# Editing an antibody Fv against loops of HypA

A phenylalanine follows a pair of aspartates in one loop of HypA, a bacterial hydrogenase maturation factor, placing a greasy ring beside negative charge. An antibody Fv was modelled against this loop and its neighbors. All structures and changes in binding described here came from computation, not experiment.

Target sequence: MHEMAIAQSIIEIVEREARKHNSSGVRKVKVQIGEFSGVVKEALEFSFEIAKSGTVAENAELEIEIVEFKARCKVCGFEINGVDDFNLFCSRCGDPMEIVSGREMRVEYIEIE

Starting design: VH: QVQLQQSGADLVRPGASVKLSCTASGFDFTSYNIHWVKQRPEQGLEWIGRIFPAFGVAKYAPKFQDKATLTADTSSNTAYLQLSSLTSEDTAVYYCGRIYRIASWGQGTTLTVSS VL: DIVMTQSQKLMSTSVGDRVSITCKASQILELGLAWYQQKPGQSPKPLIYLINRRHTGVPDRFTGSGSGTDFTLTINNVQSDDLADYFCLQALSPTSTFGAGTKLELK

Co-folded model of the target and the binder:
């Protein structure tokens, strides 16, 4: 359900962009999905296959780039990369971490024709 | 290969203290929290606390604030759990590990507190 | 601290069934929820992290779901190898908390 709504949103964006370029077909859709977005890659792939039917993206390949989770402590500058230990409190000073990347959910580009 | 090797079973008397060890290999010991978990016989899992070895900073569950002390020795890649003022309620298996995305647990150390 | 409640302590099932194990948090967790499996005499085995992501080697019949304070581990087509204790874990606060566990047994 969550991934289906995302897939439908992707299709809407793709249709709008294809219309701007007067294209009747899309070959590839490139999306960025954050590691910390809650989106399951395989579920999104499945949902996209369903949602693309009957659209300009019917024959499009979906390419998903997973963007690494990164966070930084605003107080002491300690950084973490990747979701190893979820706890979002700084291991050095205990203050809350600022998420720098990993919540992305966006269409990066499409390839027409 | 992330591995955590724990010290062997221990039998201690009430009122004593004990220090359990957990030696890490296959990853940069200083860069990840080491967690400790208690499991009493036929009971569930209780999170004791965690330590970040590079800084020696530990956090504890409220229940264990006055019972447990976590330390780490970065020269030997070894984390320690010290338990004080032992009672029969401390009889349990104690696990160390990384517990979230890169989850790897030690084999557990059985502690028996008996008169 | 965040309290994790697994309201069912014991669930009986048959091979081939679909079962759902629930876990409720005393606070909203965002994505800080994991599931563990434990069989007698063994260390706990990770199943799910970030609410719905399977650890390596976990069969796809195990699925995690939920949001906010309400989370579910669903096991489709239960196998005899799935009979175990199941624990949820929260990792959002500066400390972590396990649920009390749900034992899955054969009818």
């Amino acid at each position: 359900m969550h991934e289906m709504a995302i897939a439908q949103s992707i299709i809407e964006i793709v249709e709008r962009e294809a219309r701007k370029h007067n294209s009747s077909g899309v070959r590839k859709v490139k999306v960025q999905i954050g590691e910390f977005s809650g989106v399951v890659k395989e579920a999104l792939e499945f949902s996209f296959e369903i949602a693309k039917s009957g659209t300009v993206a019917e024959n499009a390949e979906l390419e998903i780039e997973i963007v690494e989770f990164k966070a930084r402590c605003k107080v002491c500058g300690f950084e973490i990369n990747g979701v190893d230990d979820f706890n979002l409190f700084c291991s050095r000073c205990g203050d809350p971490m600022e998420i720098v990347s990993g919540r992305e959910m966006r269409v990066e580009y499409i390839e027409i024709e | 290969q992330v591995q955590l090797q724990q010290s062997g079973a221990d039998l201690v008397r009430p009122g004593a203290s004990v220090k359990l060890s957990c030696t890490a290999s296959g990853f940069d010991f200083t860069s990840y929290n080491i967690h400790w978990v208690k499991q009493r016989p036929e009971q569930g899992l209780e999170w004791i606390g965690r330590i970040f070895p590079a800084f020696g900073v530990a956090k504890y569950a409220p229940k264990f604030q006055d019972k447990a002390t976590l330390t780490a020795d970065t020269s030997s890649n070894t984390a320690y759990l010290q338990l004080s003022s032992l009672t029969s309620e401390d009889t349990a298996v104690y696990y160390c590990g990384r517990i979230y995305r890169i989850a790897s647990w030690g084999q557990g150390t059985t502690l028996t507190v008996s008169s | 601290d965040i309290v994790m409640t697994q309201s069912q302590k014991l669930m009986s099932t048959s091979v081939g069934d679909r079962v759902s194990i629930t876990c409720k948090a005393s606070q909203i967790l965002e994505l800080g929820l994991a599931w563990y499996q434990q069989k007698p005499g063994q260390s706990p085995k990770p199943l799910i992290y970030l609410i719905n992501r399977r650890h390596t080697g976990v069969p796809d019949r195990f699925t995690g779901s939920g949001s906010g304070t309400d989370f579910t581990l669903t096991i489709n087509n239960v196998q005899s190898d799935d009979l175990a204790d199941y624990f949820c874990l929260q990792a959002l606060s500066p400390t972590s908390t396990f649920g009390a566990g749900t034992k899955l047994e054969l009818k």

Residues were numbered sequentially along each chain, not by an antibody convention. Each mutant was made from, and compared with, the best design up to that point, called the working design.

## 1. Heavy-chain 32 and light-chain 50

Arginine in place of heavy-chain Tyr32, with isoleucine in place of light-chain Leu50, was predicted to be tolerated, but was not retained. In CDR-H1, arginine added a salt bridge to the existing contact with target Asp84. In CDR-L2, isoleucine kept target Val83 but lost Phe36 and Phe86, and heavy-chain Arg101 lost a backbone hydrogen bond to Asp84. Gains and losses may have cancelled.

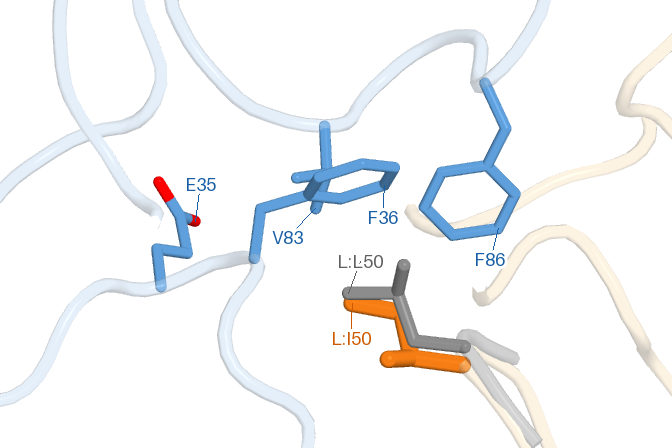
Isoleucine (orange) in place of light-chain Leu50 (gray), with target Phe36, Val83 and Phe86 (blue). Throughout, dashed lines are the polar contacts of just the one model drawn; the text follows the consensus of the predictions, so the two can differ.

## 2. Light-chain 32

With leucine in place of light-chain Gly32, the modelled interface improved, and this mutant became the working design. The CDR-L1 glycine had only grazed target Phe86, whereas leucine lay against Phe36, Phe86 and Leu88, probably filling a hydrophobic gap. The salt bridge to target Asp84 also passed from heavy-chain Arg98 to Arg101.

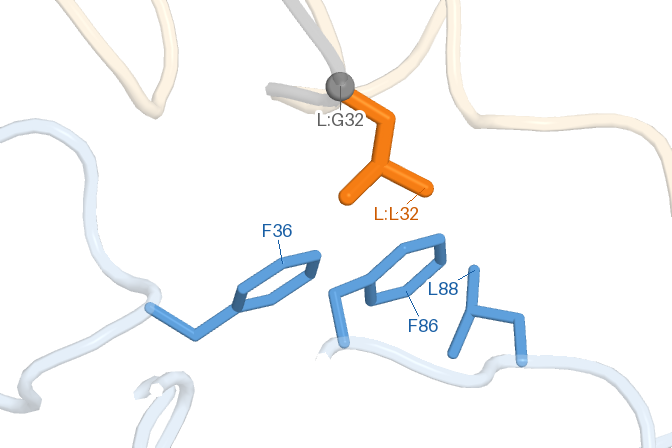
Leucine in place of light-chain Gly32, with target Phe36, Phe86 and Leu88.

## 3. Heavy-chain 52

Alanine in place of heavy-chain Phe52 was predicted to be damaging and was discarded. This CDR-H2 position kept target Ser91 but no longer reached Phe78. The pose shifted: heavy-chain Phe55 also left Phe78, and Asn33 lost hydrogen bonds to target Asp85 and Ser91. New hydrogen bonds from CDR-H1 to target Ser91 and Phe89 apparently could not compensate for the missing ring.

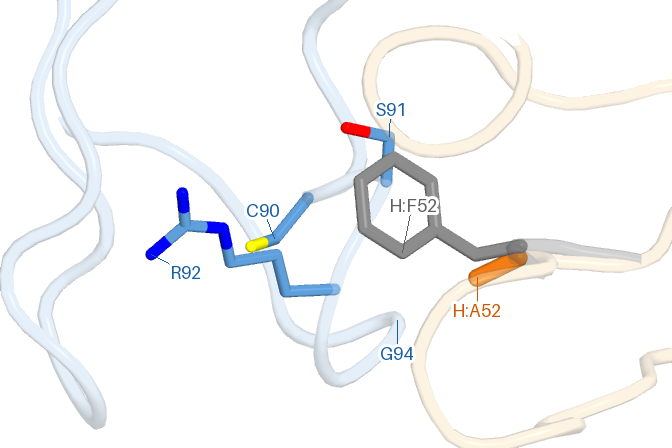
Alanine in place of heavy-chain Phe52, with target Cys90, Ser91 and Arg92, the old binder laid onto the new pose.

## 4. Heavy-chain 33 and light-chain 31

Lysine in place of heavy-chain Asn33, with phenylalanine in place of light-chain Leu31, gave a mutant far less likely to bind, by the model. Asn33 had hydrogen-bonded to target Asp85 and Ser91, while Leu31 had rested against Phe36 and Gly38. The discarded mutant could not be placed reliably, so neither edit could be singled out.

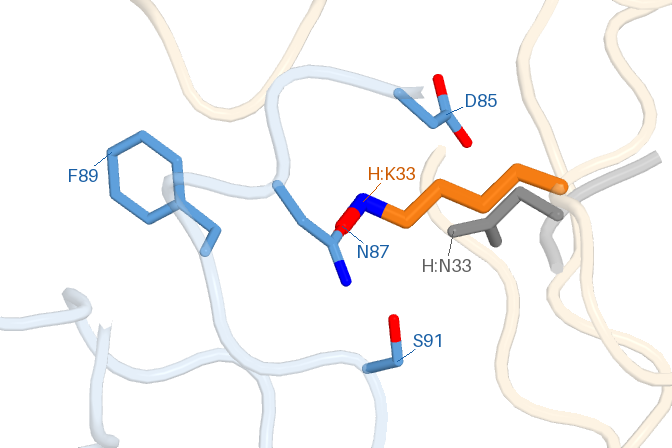
Lysine in place of heavy-chain Asn33, with target Asp85, Asn87, Phe89 and Ser91.

## 5. Heavy-chain 33 and light-chain 31

Lysine in place of heavy-chain Asn33, now with tryptophan in place of light-chain Leu31, was predicted to be severely damaging and was rejected. Again, no dependable pose emerged. Lysine may have been too long for asparagine's hydrogen bonds despite the nearby negative charge, or the rings may have crowded target Phe36 and Gly38.

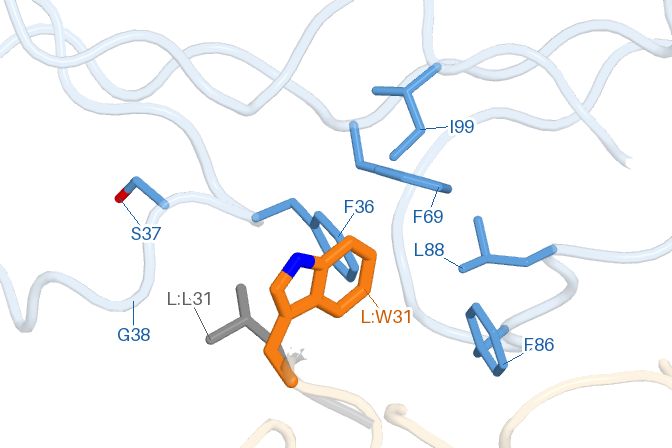
Tryptophan in place of light-chain Leu31, laid onto the earlier design's pose, with target Phe36, Ser37 and Gly38.

## 6. Light-chain 32 and 49

With phenylalanine in place of both light-chain Leu32 and Tyr49, the modelled interface deteriorated, and both edits were dropped. Phe32 met the same target residues as leucine, Phe36, Phe86 and Leu88, and the framework Phe49 made firmer contact with target Val83. These contacts did not explain the decline, although a rigid ring might have fitted position 32 less well.

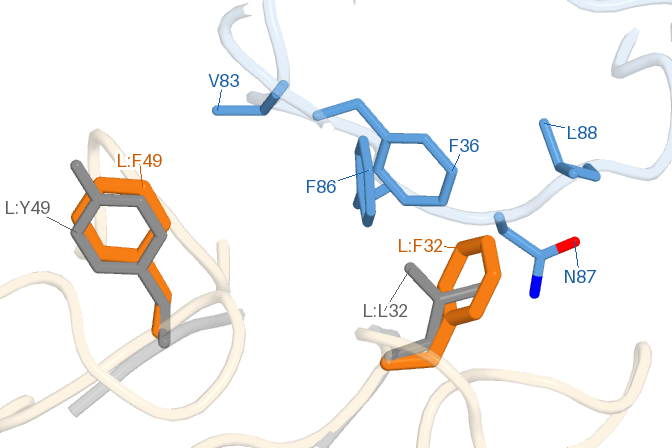
Phenylalanine in place of light-chain Leu32 and Tyr49, with target Phe36, Val83, Phe86 and Leu88.

## 7. Light-chain 91

Serine in place of light-chain Ala91 left predicted binding about the same and was not kept. The CDR-L3 alanine had touched target Phe86, while the more polar serine made no consistent contact, suggesting that this small contact contributed little.

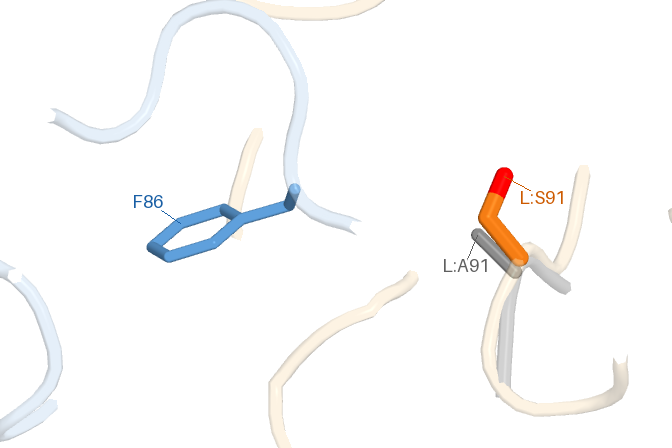
Serine in place of light-chain Ala91, with target Phe86.

## 8. Light-chain 30

The mutant with valine in place of light-chain Glu30 was expected to be a weaker binder and was set aside. Valine made fuller contact with target Phe36, and contacts with target Asp85 and Val83 appeared elsewhere, none of which explained the result. The lost charge may have mattered: Glu30 had paired with target Arg103 in the starting design, although that salt bridge was not evident in the working design.

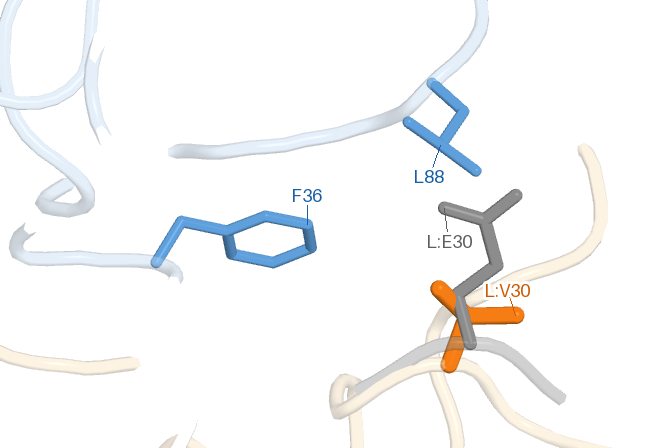
Valine in place of light-chain Glu30, with target Phe36 and Leu88.

## 9. Heavy-chain 55 and light-chain 31

Aspartate in place of heavy-chain Phe55, with valine in place of light-chain Leu31, made binding much less likely, by the model, and neither was retained. No trustworthy pose was found. Phe55 had covered target Phe78, Ser91 and Arg92, a surface that a short, charged side chain would probably cover poorly. However, all three mutants that altered Leu31 had lost their pose, so that edit could also have been responsible.

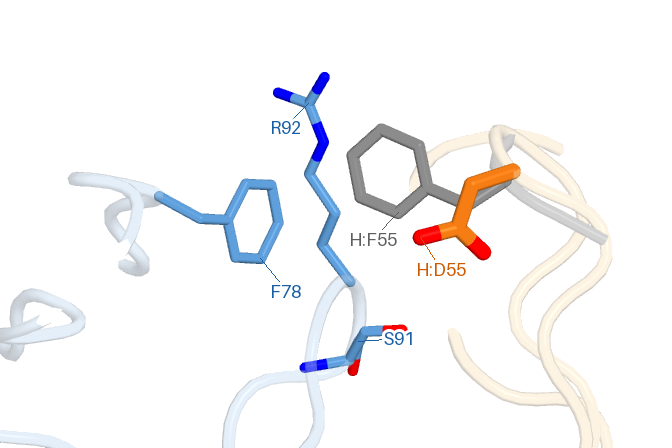
Aspartate in place of heavy-chain Phe55, laid onto the earlier design's pose, with target Phe78, Ser91 and Arg92.

## 10. Heavy-chain 52 and 57

Tyrosine in place of heavy-chain Phe52, with phenylalanine in place of heavy-chain Val57, was predicted to be advantageous, and both entered the working design. Tyr52 preserved the ring's contacts with target Phe78 and Ser91. Valine had reached only target Arg92, whereas Phe57 lay along the stretch from Ser91 to Gly94. Heavy-chain Tyr100 also gained a hydrogen bond to the backbone of target Phe86. Broader coverage plausibly helped, but neither edit was tested alone.

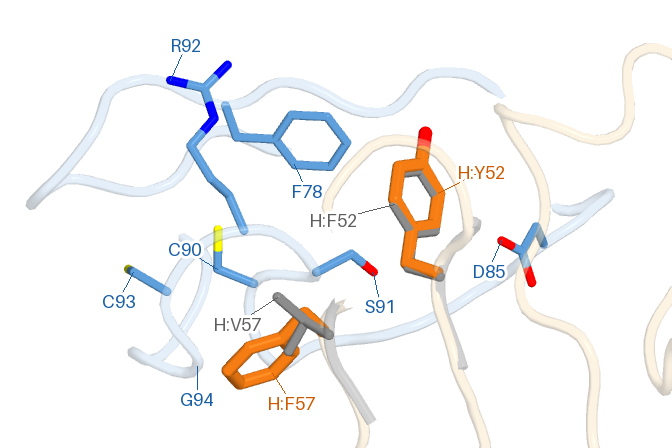
Tyrosine and phenylalanine in place of heavy-chain Phe52 and Val57, respectively, with target Phe78 and Ser91 to Gly94.

## 11. Heavy-chain 102

Leucine in place of heavy-chain Ile102 was predicted to be tolerated, and isoleucine stayed. Both isomers rested against target Asp84 from CDR-H3, consistent with their similar size. Heavy-chain Phe57 lost target Arg92, and Tyr100 lost its hydrogen bond, at no apparent cost.

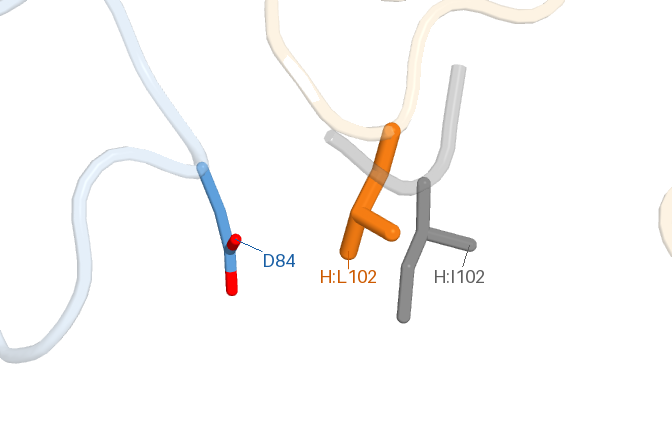
Leucine in place of heavy-chain Ile102, with target Asp84.

## 12. Heavy-chain 32 and 57

With lysine in place of heavy-chain Tyr32 and asparagine in place of heavy-chain Phe57, the modelled interface held level, and the working design stood. Lysine gave up tyrosine's contact with target Asp85 and only brushed Val83. Asparagine exchanged the ring's broad contact for hydrogen bonds to the backbone of target Ser91 and Arg92, suggesting a polar alternative for this loop. Elsewhere, light-chain Arg53 gained a hydrogen bond to target Val39, while the heavy chain lost polar contacts with Asp84, Asp85 and Phe86.

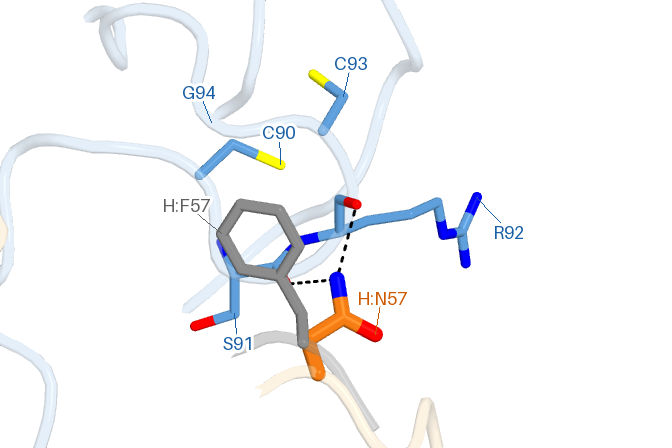
Asparagine in place of heavy-chain Phe57, with target Ser91, Arg92, Cys93 and Gly94.

## 13. Light-chain 53

Glutamine in place of light-chain Arg53 gave what was expected to be a stronger binder, and the edit was carried forward. The CDR-L2 arginine had hydrogen-bonded to the backbone of target Glu35; glutamine bonded to that of Val39 instead. A shorter, neutral amide may have suited this backbone with less cost in shedding water. The gain came despite the same losses at heavy-chain Phe57 and Tyr100 seen in mutant 11.

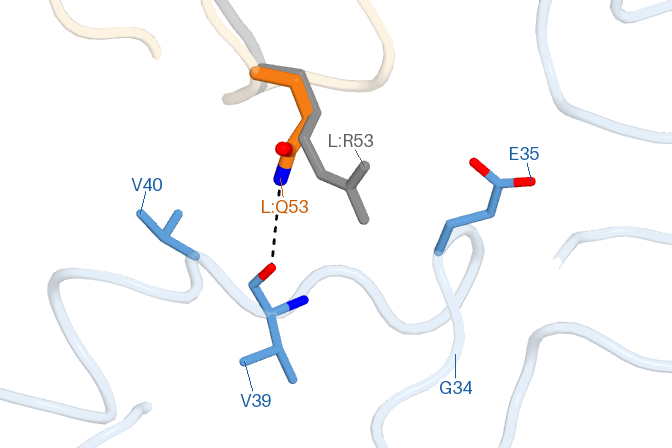
Glutamine in place of light-chain Arg53, with target Glu35, Val39 and Val40.

## 14. Heavy-chain 100 and light-chain 92

Methionine in place of heavy-chain Tyr100, with phenylalanine in place of light-chain Leu92, made little predicted difference, and the pair was not adopted. Methionine maintained the CDR-H3 contact with target Phe86, which therefore seemed not to require an aromatic partner here. In CDR-L3, a glancing contact with target Phe89 gave way to contact with Leu88.

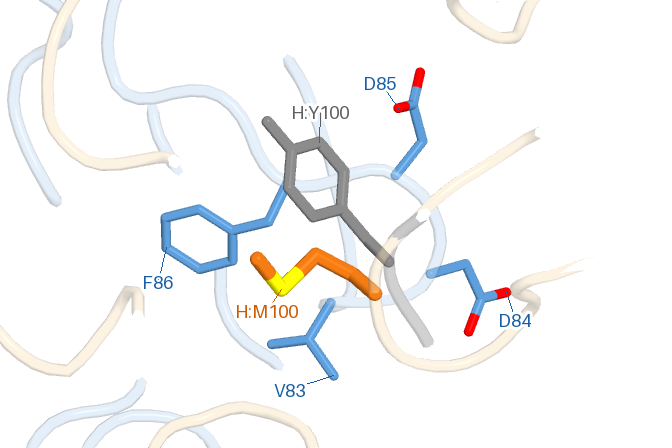
Methionine in place of heavy-chain Tyr100, with target Asp85 and Phe86.

## 15. Light-chain 94

Tryptophan in place of light-chain Pro94 made binding less likely, by the model, so proline remained. Tryptophan kept target Phe89 and additionally reached Gly94, so lost contact was not the explanation. Its bulk, or the removal of proline's restraint on CDR-L3, may have been costly.

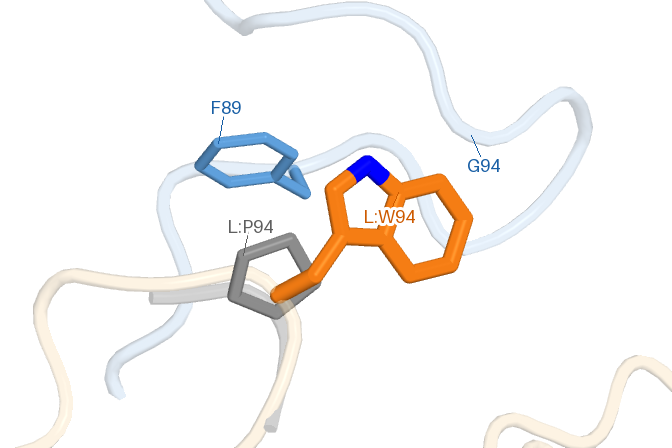
Tryptophan in place of light-chain Pro94, with target Phe89 and Gly94.

## 16. Light-chain 92 and 94

Phenylalanine in place of light-chain Leu92, with glutamine in place of light-chain Pro94, was predicted to be tolerated, but was not kept. Position 92 still only skimmed target Phe89, and glutamine preserved proline's contact with it, while heavy-chain Asn33 lost some contact with target Asp85. Proline thus seemed dispensable, making bulk the likelier problem with tryptophan.

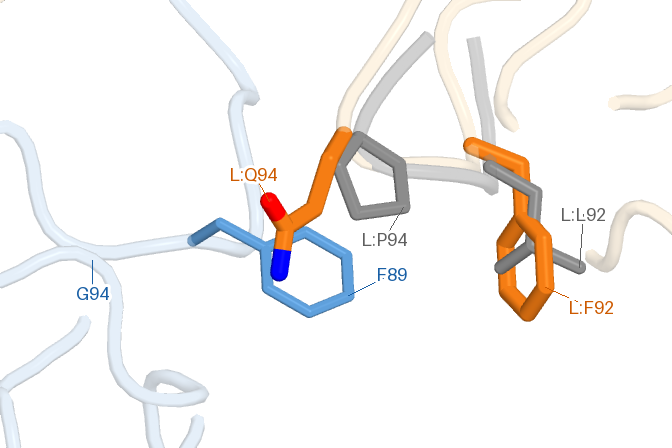
Phenylalanine and glutamine in place of light-chain Leu92 and Pro94, respectively, with target Phe89 and Gly94.

## 17. Heavy-chain 100 and light-chain 29

With methionine in place of heavy-chain Tyr100 and isoleucine in place of light-chain Leu29, the modelled interface improved, and both joined the working design. Methionine touched target Asp85 as well as Phe86, while neither residue at position 29 made lasting contact. Heavy-chain His35 took over hydrogen bonding to Asp85 from Asn33, and Tyr32 and Phe57 regained target Asp84 and Arg92, respectively. Because methionine had brought no gain in mutant 14, Ile29 may have helped indirectly by adjusting CDR-L1, but neither edit was isolated.

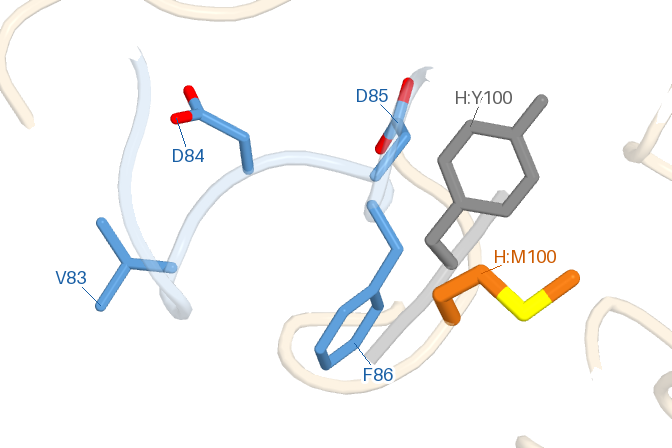
Methionine in place of heavy-chain Tyr100, with target Val83, Asp84, Asp85 and Phe86.

## 18. Heavy-chain 102

Phenylalanine in place of heavy-chain Ile102 was predicted to be damaging and was rejected. The ring added target Asp84 to isoleucine's contact with Val83, and light-chain Leu31 gained target Gly38. However, heavy-chain Arg98 lost its hydrogen bond to the Val83 backbone, and Arg101 lost contact with target Gly82. Since leucine had been tolerated, the larger ring probably disturbed its CDR-H3 neighbors.

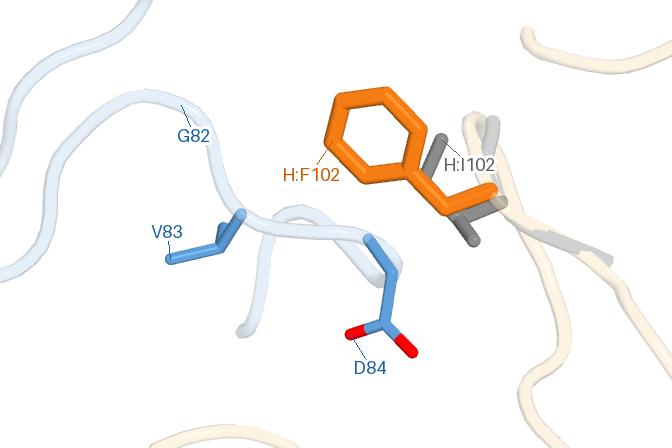
Phenylalanine in place of heavy-chain Ile102, with target Gly82, Val83 and Asp84.

## The best design

Mutant 17 was the best overall, with a confidently modelled interface, and was expected to be a much stronger binder than the starting design. It carried heavy-chain Tyr52, Phe57 and Met100, and light-chain Ile29, Leu32 and Gln53.

Final design: VH: QVQLQQSGADLVRPGASVKLSCTASGFDFTSYNIHWVKQRPEQGLEWIGRIYPAFGFAKYAPKFQDKATLTADTSSNTAYLQLSSLTSEDTAVYYCGRIMRIASWGQGTTLTVSS VL: DIVMTQSQKLMSTSVGDRVSITCKASQIIELLLAWYQQKPGQSPKPLIYLINQRHTGVPDRFTGSGSGTDFTLTINNVQSDDLADYFCLQALSPTSTFGAGTKLELK

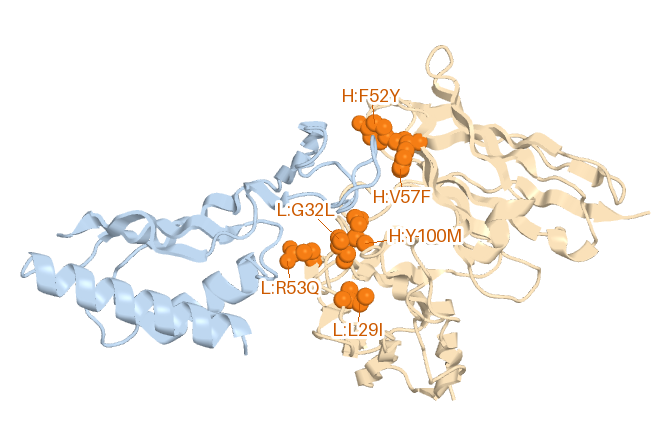
The final complex, with the target pale blue, the binder pale orange and side chains that differ from the start as orange spheres.

## What the target wanted from a binder

The predictions favored hydrophobic cover for target Phe36, Phe86 and Leu88, most clearly from light-chain Leu32, supported by light-chain Leu31 and Leu50 and heavy-chain Met100. Around target Phe78 and Ser91 to Gly94, they favored aromatic rings at heavy-chain 52, 55 and 57, although asparagine at 57 was tolerated in one pairing. Beside the backbone of target Val39, neutral glutamine at light-chain 53 was preferred to arginine.

Polar partners completed the modelled interface. Heavy-chain Asn33 and His35 hydrogen-bonded to target Ser91 and Asp85, respectively, and heavy-chain Arg98 to the Val83 backbone. Salt bridges joined heavy-chain Arg101 to target Glu35 and light-chain Glu30 to target Arg103.

The predictions argued against alanine at heavy-chain 52, valine at light-chain 30, and bulky rings at light-chain 94 or heavy-chain 102. Lysine at heavy-chain 33, aspartate at heavy-chain 55, replacements of light-chain Leu31, and phenylalanine at light-chain 32 and 49 were also disfavored, though only in pairs. Added contact alone did not reliably improve predicted binding.